Side-chain recognition between a minibinder and a Bacillaceae monooxygenase family protein

The target was an antibiotic biosynthesis monooxygenase family protein from Bacillaceae, or possibly one domain of it. Its site spanned helices, a strand and neighbouring loops, and the binder was a helical miniprotein of 84 residues. All structures and binding effects were computed, and none was measured.

Target sequence: MVTEQATLIIKQDLVSEFVVAIGEAFPLLINNAGYLSHQLMQSIEFPNHFLLIVQWATLEDHVNGFIGSSQFSKWEQRIKHFFSEEPTVLHYYMIQ

Starting binder sequence: DEFLKKYDFGIHDKEFLEKILSKLSENERKVFKDVVKAAFNGEVKSLKELKKLIRKKMKEYGVDDSQRRRLIIILTVVVVGANQ

In silico complex, binder last:
């Protein structure tokens, strides 16, 4: 299991619209092989900052599967105009 | 692929890397290879520098900006993970 962490910084005047749009776009993320779960979290200190946390069965399911798909292209079309900065996307293994 | 043999990609097996390359266009592969080479030569010292280099190489090879986020995600995994 691999955790994707996406740090999303949203244009300040578009935060409410972003939350609606990404909510409507989540089926594009959910309907992929290896998707397990996600959480969208908003920063308390900086309300235009978000963390999208996604659990994937494998790194390949995210990087080769979703990122390489037309689903990702549609996801980008729905949400990329909200970003004030290039998102940072990193991956983590669970450590127990 | 001969290019993949030139470098130690650490935790990434050859099959994973070949699947990545197979989904890239010819010009996207040129970006990939130039960025990997620069990173292994010690020319990339941070994620910010990696993103800047990727954008520079995309412009150099005429890769459409719509591919920027995909290439940044892919190359961060490949380059940063391999340096471990």
């Amino acid at each position: 299991m691999v955790t994707e962490q996406a740090t999303l910084i949203i244009k300040q005047d578009l935060v409410s619209e972003f939350v609606v749009a990404i909510g409507e776009a989540f089926p594009l993320l959910i309907n992929n092989a290896g998707y397990l779960s996600h959480q969208l979290m908003q920063s308390i200190e900086f309300p235009n900052h978000f963390l999208l946390i996604v659990q994937w069965a494998t790194l390949e399911d995210h990087v080769n599967g979703f990122i390489g798909s037309s689903q990702f292209s549609k996801w980008e079309q729905r949400i990329k105009h909200f970003f004030s900065e290039e998102p940072t996307v990193l991956h983590y293994y669970m450590i127990q | 692929d001969e290019f993949l043999k030139k470098y130690d990609f650490g935790i990434h097996d050859k099959e994973f890397l070949e699947k990545i390359l197979s989904k890239l266009s010819e010009n996207e592969r040129k970006v990939f290879k130039d960025v990997v080479k620069a990173a292994f030569n010690g020319e990339v010292k941070s994620l910010k520098e990696l993103k800047k280099l990727i954008r520079k190489k995309m412009k150099e090879y005429g890769v459409d900006d719509s591919q920027r986020r995909r290439l940044i995600i892919i190359l961060t995994v490949v380059v940063v993970g391999a340096n471990q």

On the target, the helical part of the site ran from Leu59 to Lys80, and the loop residues Glu86 and Pro87 led into a strand bearing Thr88 and Val89. The binder's second helix laid Phe16, Ile20 and Lys23 along the target's Leu59 to Asn64 stretch. Its fourth helix brought Lys51 to the target's Glu86 and Thr88, while its fifth contributed Arg68, Arg69, Arg70, Ile72 and Ile73. Each variant carried substitutions in the binder and was compared with the working design, the best found up to that point.

The variant with F16L and K19E was predicted to be destabilizing for binding. Phe16 had covered the target's Leu59, Glu60, Val63 and Asn64, whereas leucine reached only Glu60 and Asn64. Glu19 hydrogen-bonded to the target's Asn64 but brought a negative charge near its Glu60. Lost nonpolar contact and repulsion may both have contributed.

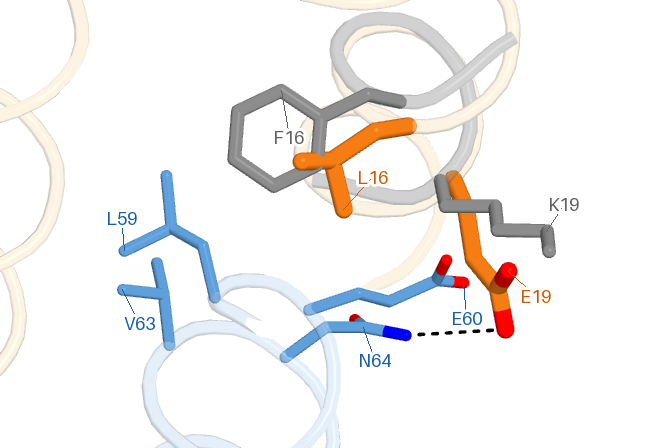
F16L and K19E beside the target's Leu59, Glu60, Val63 and Asn64, with old side chains gray, new ones orange and target residues blue. Only one of the repeated predictions is pictured each time, with dashes for its possible hydrogen bonds; the text follows the consensus of the predictions, so the two can differ.

Swapped into the working design, F16G, K19Q and I20Y impaired predicted binding. Gly16 only grazed the target's Asn64, Gln19 found no lasting partner, and Tyr20 lay against the target's Gly68 instead of Val63. Binder residues 11 to 13 gained contact with the target's Glu60, which apparently did not make up for uncovering Val63.

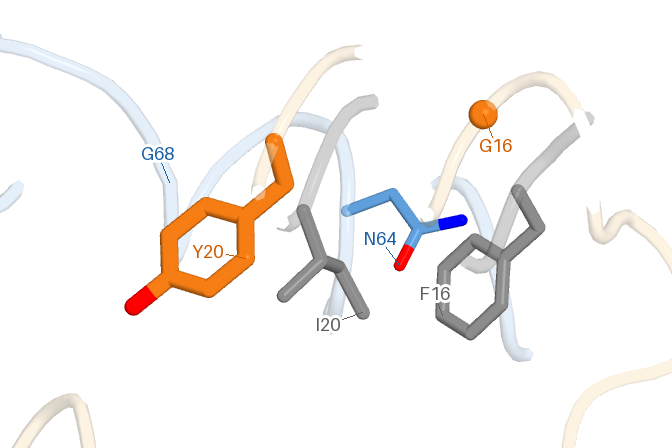
F16G and I20Y near the target's Asn64 and Gly68, with the old binder laid onto the new pose.

In this model, K19H, R70H and I73F appeared to leave the binder far worse at binding, with no dependable placement on the target. Arg70 had rested on the target's Ile67 and Phe72 and hydrogen-bonded to Ser73 and the Ile67 backbone. Ile73 had met the target's Ile67 and Val89. Histidine may have lacked arginine's reach, and phenylalanine may have been too bulky.

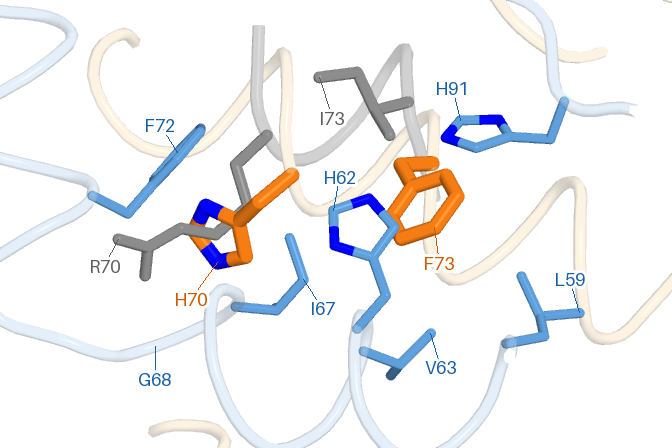
I73F and R70H among target residues including Val63, Ile67, Gly68 and Phe72.

The combination of K51L, R68F and V77R was computed to be strongly destabilizing, and the complex could not be modelled reliably. Leucine and phenylalanine could not reproduce Lys51's hydrogen bond to the target's Thr88 or Arg68's salt bridge to its Glu86. V77R also put a large charged group near the target's nonpolar Leu59 and Val63.

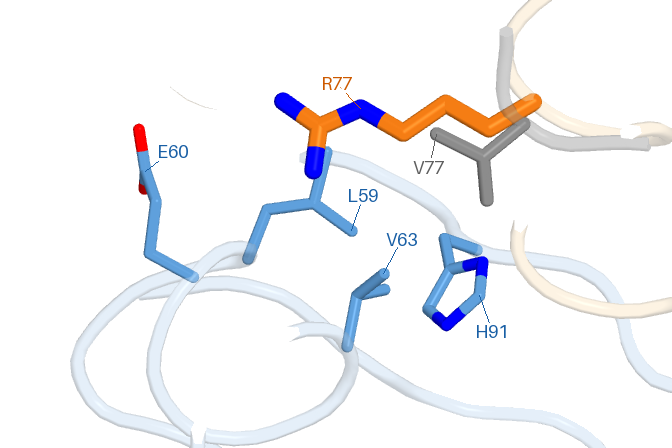
V77R near the target's Leu59, Glu60, Val63 and His91, with the variant laid onto the earlier design's pose.

Introducing R69E, I72K and I74V weakened predicted binding. Glu69 still lay against the target's Phe72, Glu76 and Pro87, but arginine's salt bridge to Glu76 was gone. Lys72 paired with the target's Glu86 and hydrogen-bonded to the Pro87 backbone, while Val74 stayed marginal. Setting an acid against an acid plausibly cost more than the new bonds returned.

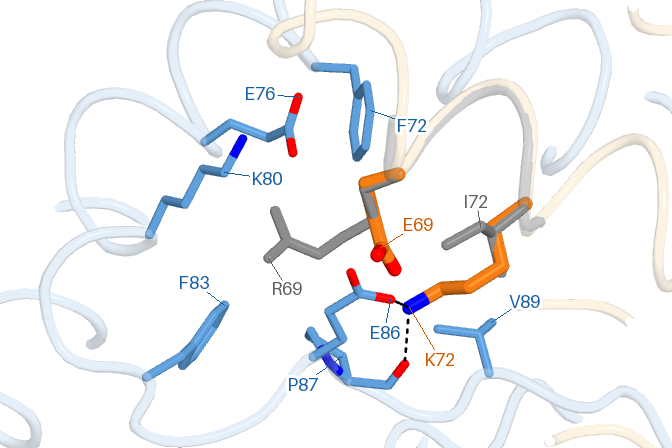
R69E and I72K with target residues including Phe72, Glu76, Glu86 and Pro87.

With K37E, R68K and R69F, the modelled binder appeared about as good at binding as before, and the substitutions were not kept. Position 37 stayed clear of the target, and Lys68 preserved the salt bridge to its Glu86. Phe69 gave up ion pairing but spread across the target's Glu76, Lys80, Phe83, Glu86 and Pro87. That broader contact, or a new salt bridge from Lys19 to the target's Glu60, may have compensated.

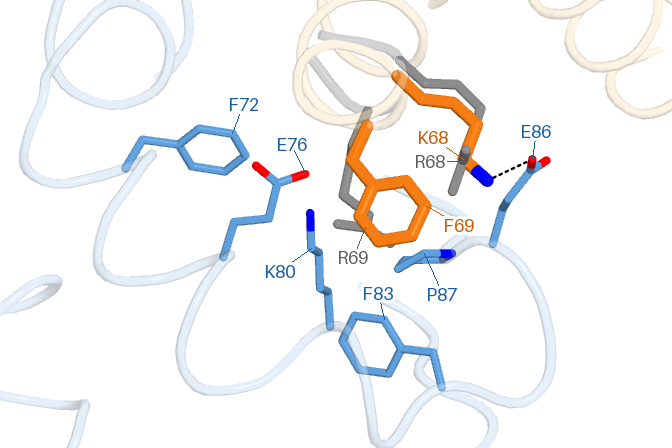
R69F and R68K with target residues including Glu76, Lys80, Phe83, Glu86 and Pro87.

The K51L, R69K and R70E variant was predicted to destabilize binding severely, leaving the binder's position uncertain. It removed the hydrogen bond to the target's Thr88 and altered both arginines that had touched its Phe72. Lysine retains charge but lacks the flat guanidinium group, and a glutamate side chain cannot donate Arg70's hydrogen bond to a backbone carbonyl.

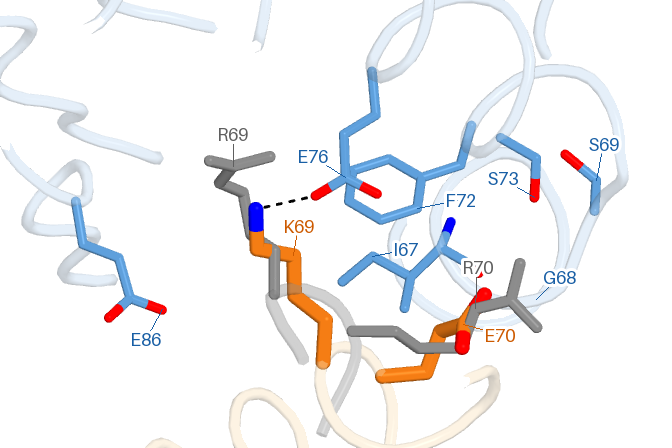
R69K and R70E with target residues including Ile67, Phe72, Ser73 and Glu76.

Placed in the working design, L47F and I73H greatly impaired predicted binding, and no trustworthy complex emerged. Leu47 had only brushed the target's Thr88, whereas Ile73 had sat against its Ile67 and Val89. A polar ring probably suited that hydrophobic patch poorly, though the added bulk at position 47 could also have mattered.

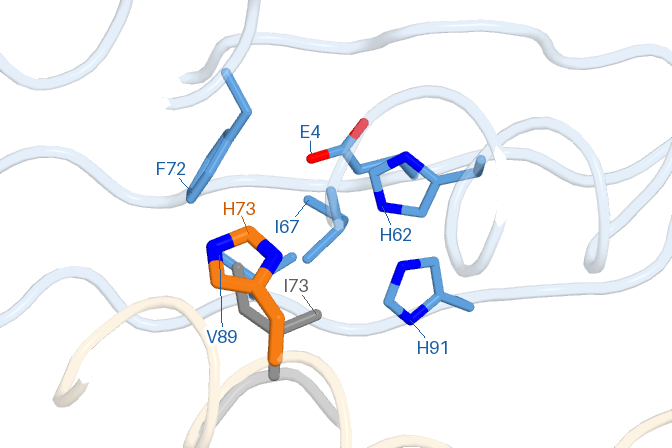
I73H among target residues including Ile67, Phe72, Val89 and His91.

In the model, K51H and I72M appeared to leave the binder better at binding, and this variant became the working design. Both new side chains leaned on the target's Glu86, as their predecessors had, and the hydrogen bond from position 51 to its Thr88 was lost. Flexible methionine may have fitted more closely, but the contacts did not explain the gain.

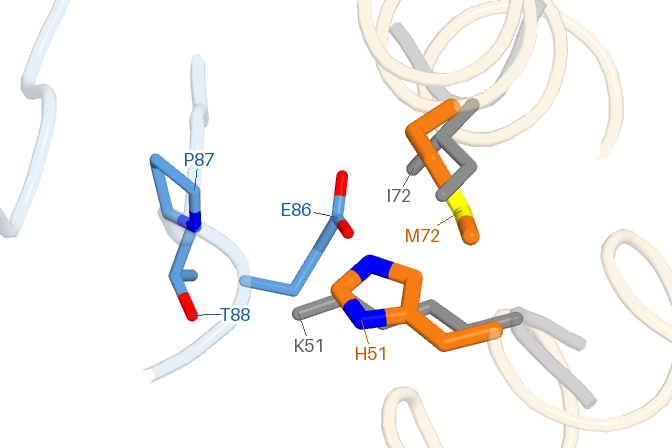
K51H and I72M beside the target's Glu86, Pro87 and Thr88.

The variant carrying K23Y, L47E and Q67E was predicted to stabilize binding, and all three were carried forward. Lys23 had hydrogen-bonded to the backbone of the target's Asn64. Tyr23 bonded to the Val63 backbone instead and lay over Gly68, where the absence of a side chain leaves room for a ring. Glu47 added a hydrogen bond to the target's Thr88, while the binder's Glu67 made no lasting contact. The binder's Arg70 and Ile73 also gained contacts, with the target's Ser69 backbone and Phe72 respectively, so the credit could not be apportioned.

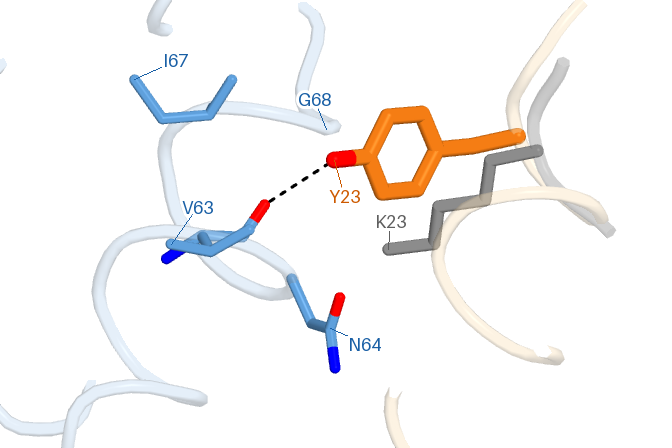
K23Y beside the target's Val63, Asn64, Ile67 and Gly68.

Swapped into this working design, I11M, S66Q and M72K reduced predicted binding. Positions 11 and 66 remained at the fringe. Lys72 again formed a salt bridge with the target's Glu86 and a hydrogen bond to its Pro87 backbone, but Glu47 lost the target's Thr88 and His51 lost its Glu86. The new ion pair may have come at the expense of neighbouring contacts.

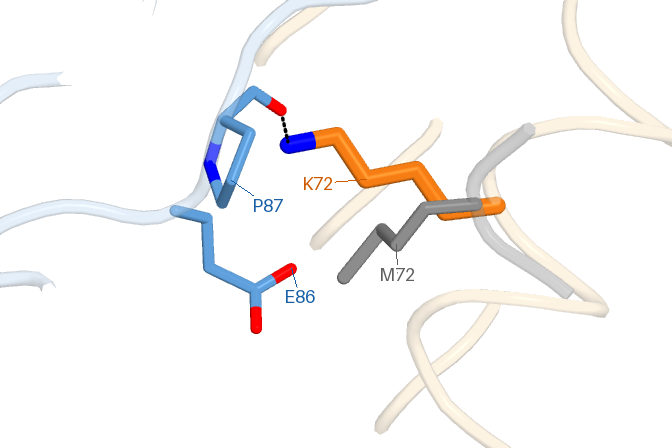
M72K beside the target's Glu86 and Pro87.

According to the model, I20S and E47S left the binder far worse at binding. Ser20 traded nonpolar contact with the target's Val63 for a hydrogen bond to Asn64, and Ser47 no longer reached the target's Thr88. Serine seemed too short to stand in at either position.

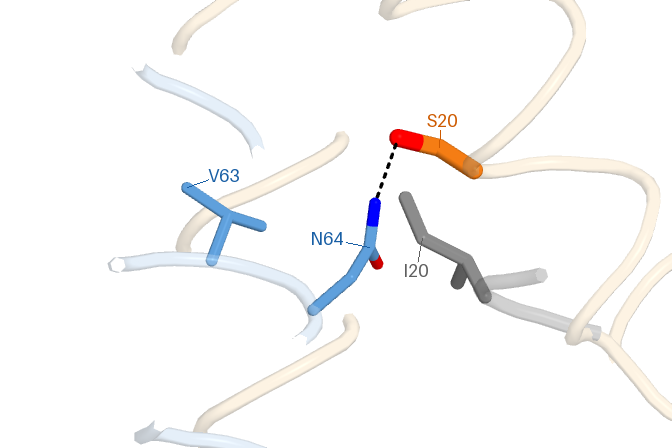
I20S beside the target's Val63 and Asn64.

The I11V, H12Y and K14E variant was computed to be stabilizing and became the working design. Val11 and Glu14 had no persistent target contact, and Tyr12, like the histidine before it, only skimmed the target's Leu59. Tyr23 gained contact with the target's Asn64, while Phe16 drew away from its Leu59 and Glu47 no longer rested on its Thr88. These shifts offered no clear explanation, and the effect may have been indirect.

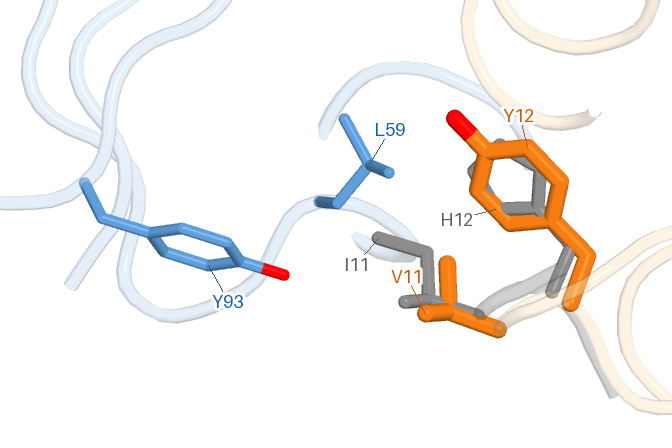
H12Y and I11V near the target's Leu59 and Tyr93.

Introducing F16T, I20R and R69K sharply impaired predicted binding, and the model could not settle on an arrangement. Both hydrophobic side chains over the target's Val63 had been exchanged for polar ones, and the arginine paired with its Glu76 had been replaced too. Any of these changes could have been responsible.

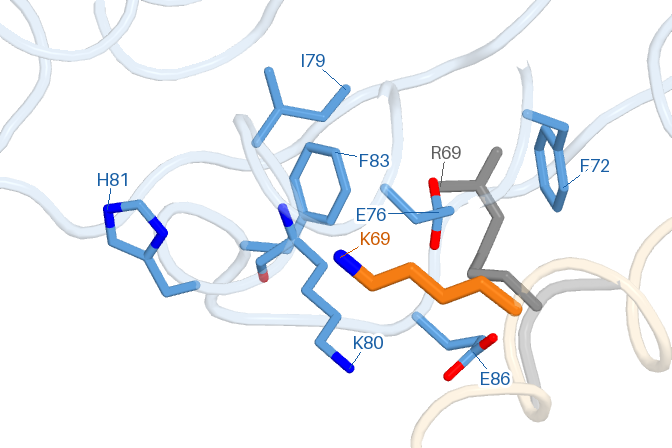
R69K near target residues including Phe72, Glu76 and Lys80, with the variant laid onto the earlier design's pose.

In this model, F16A, R55H and R68K appeared to make the binder much worse at binding. Ala16 offered only a backbone hydrogen bond to the target's Asn64, and Lys19, Ile20 and Tyr23 also lost contacts along that target helix. His55 fell away from the target's Glu86, and Lys68 lost the salt bridge to it. Since lysine had kept that bridge earlier, removal of the phenyl ring was the likelier cause.

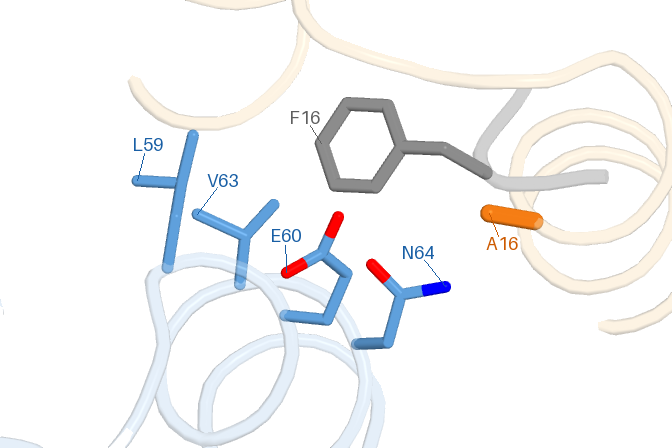
F16A beside the target's Leu59, Glu60, Val63 and Asn64.

The variant with I20S and S66W was predicted to be strongly destabilizing. Trp66 remained at the edge of the target's Lys80, while Ser20 again abandoned the target's Val63 for hydrogen bonds to Asn64. A second large loss with I20S suggested that polar bonds could not replace isoleucine's hydrophobic contact.

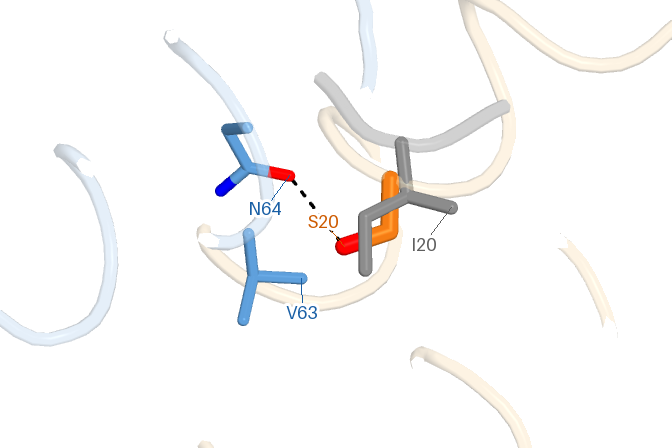
I20S next to the target's Val63 and Asn64.

Added to the working design, Y23E, R69E and I74V greatly weakened predicted binding, with no credible bound arrangement. The ring over the target's Asn64 and Gly68 was removed, and an acid again replaced the partner of its Glu76. R69E and I74V had appeared together in a milder loss, so Y23E may have deepened this one, although the backgrounds differed.

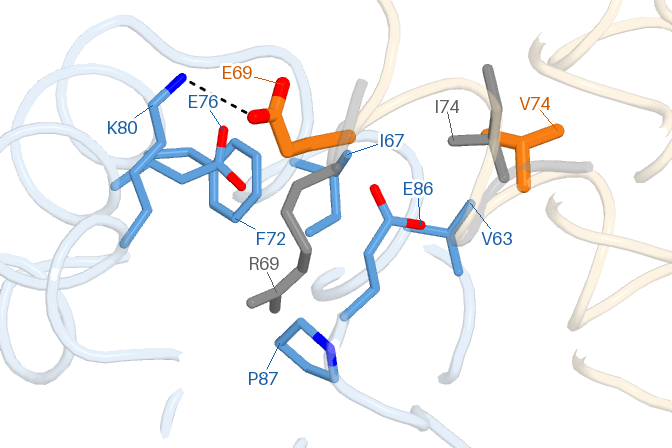
R69E and I74V with target residues including Val63, Ile67, Phe72 and Glu76.

In the model, Y23Q, R69L and M72I appeared to leave the binder far worse at binding, and its placement was unreliable. Glutamine lacked tyrosine's flat ring, and leucine offered the target's Glu76 neither a charge nor the broad face of phenylalanine. M72I merely restored the starting residue, which made the other two substitutions the likelier causes.

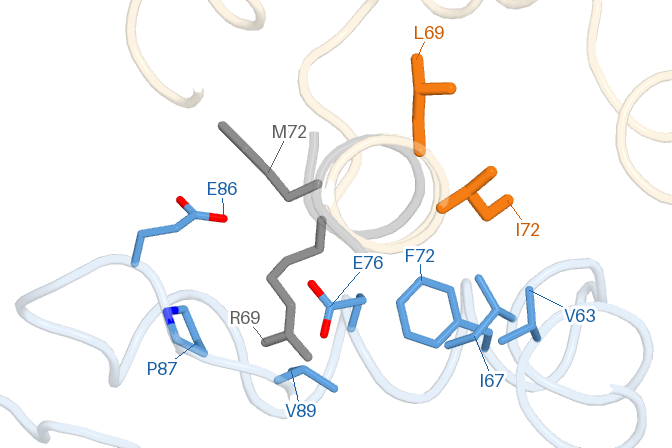
R69L and M72I near target residues including Phe72, Glu76, Glu86 and Pro87, with the variant laid onto the earlier design's pose.

The best design overall carried I11V, H12Y, K14E, K23Y, L47E, K51H, Q67E and I72M. It was predicted to bind far better than the starting design, and its interface was modelled with confidence.

Final binder sequence: DEFLKKYDFGVYDEEFLEKILSYLSENERKVFKDVVKAAFNGEVKSEKELHKLIRKKMKEYGVDDSERRRLMIILTVVVVGANQ

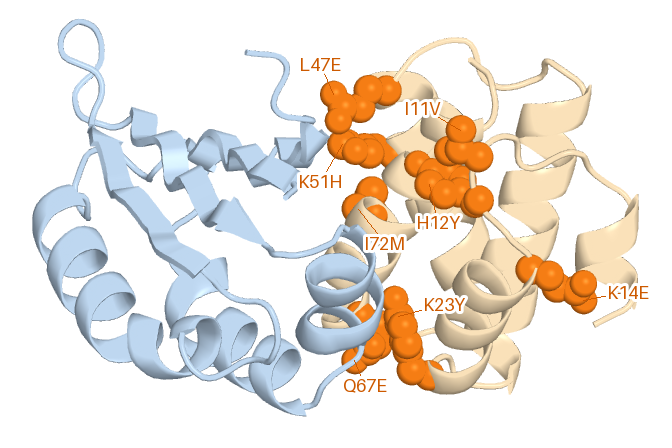
The whole final complex, with the target pale blue, the binder pale orange and side chains that differ from the start as orange spheres.

Because substitutions always came in groups, the preference at each position remained an inference. Along the target's Glu60 to Gly68 stretch, the predictions favored large hydrophobic side chains over Val63, supplied by the binder's Phe16 and Ile20, and a tyrosine at 23 that covered Gly68 while hydrogen-bonding to the backbone. At the target's Ile67, Phe72 and Val89, they favored the binder's aliphatic Ile73, with Arg70 alongside providing both packing and hydrogen bonds.

For the target's Glu76 and Glu86, the predictions favored arginines at binder positions 69 and 68, although phenylalanine and lysine, respectively, were tolerated together in one variant. The uncharged Met72 and His51 of the binder suited the flank of Glu86. The predictions argued against small or polar replacements at binder positions 16 and 20, loss of the ring at 23, acids at 69 or 70, rings at 73, and lysine at 72 despite its extra salt bridge.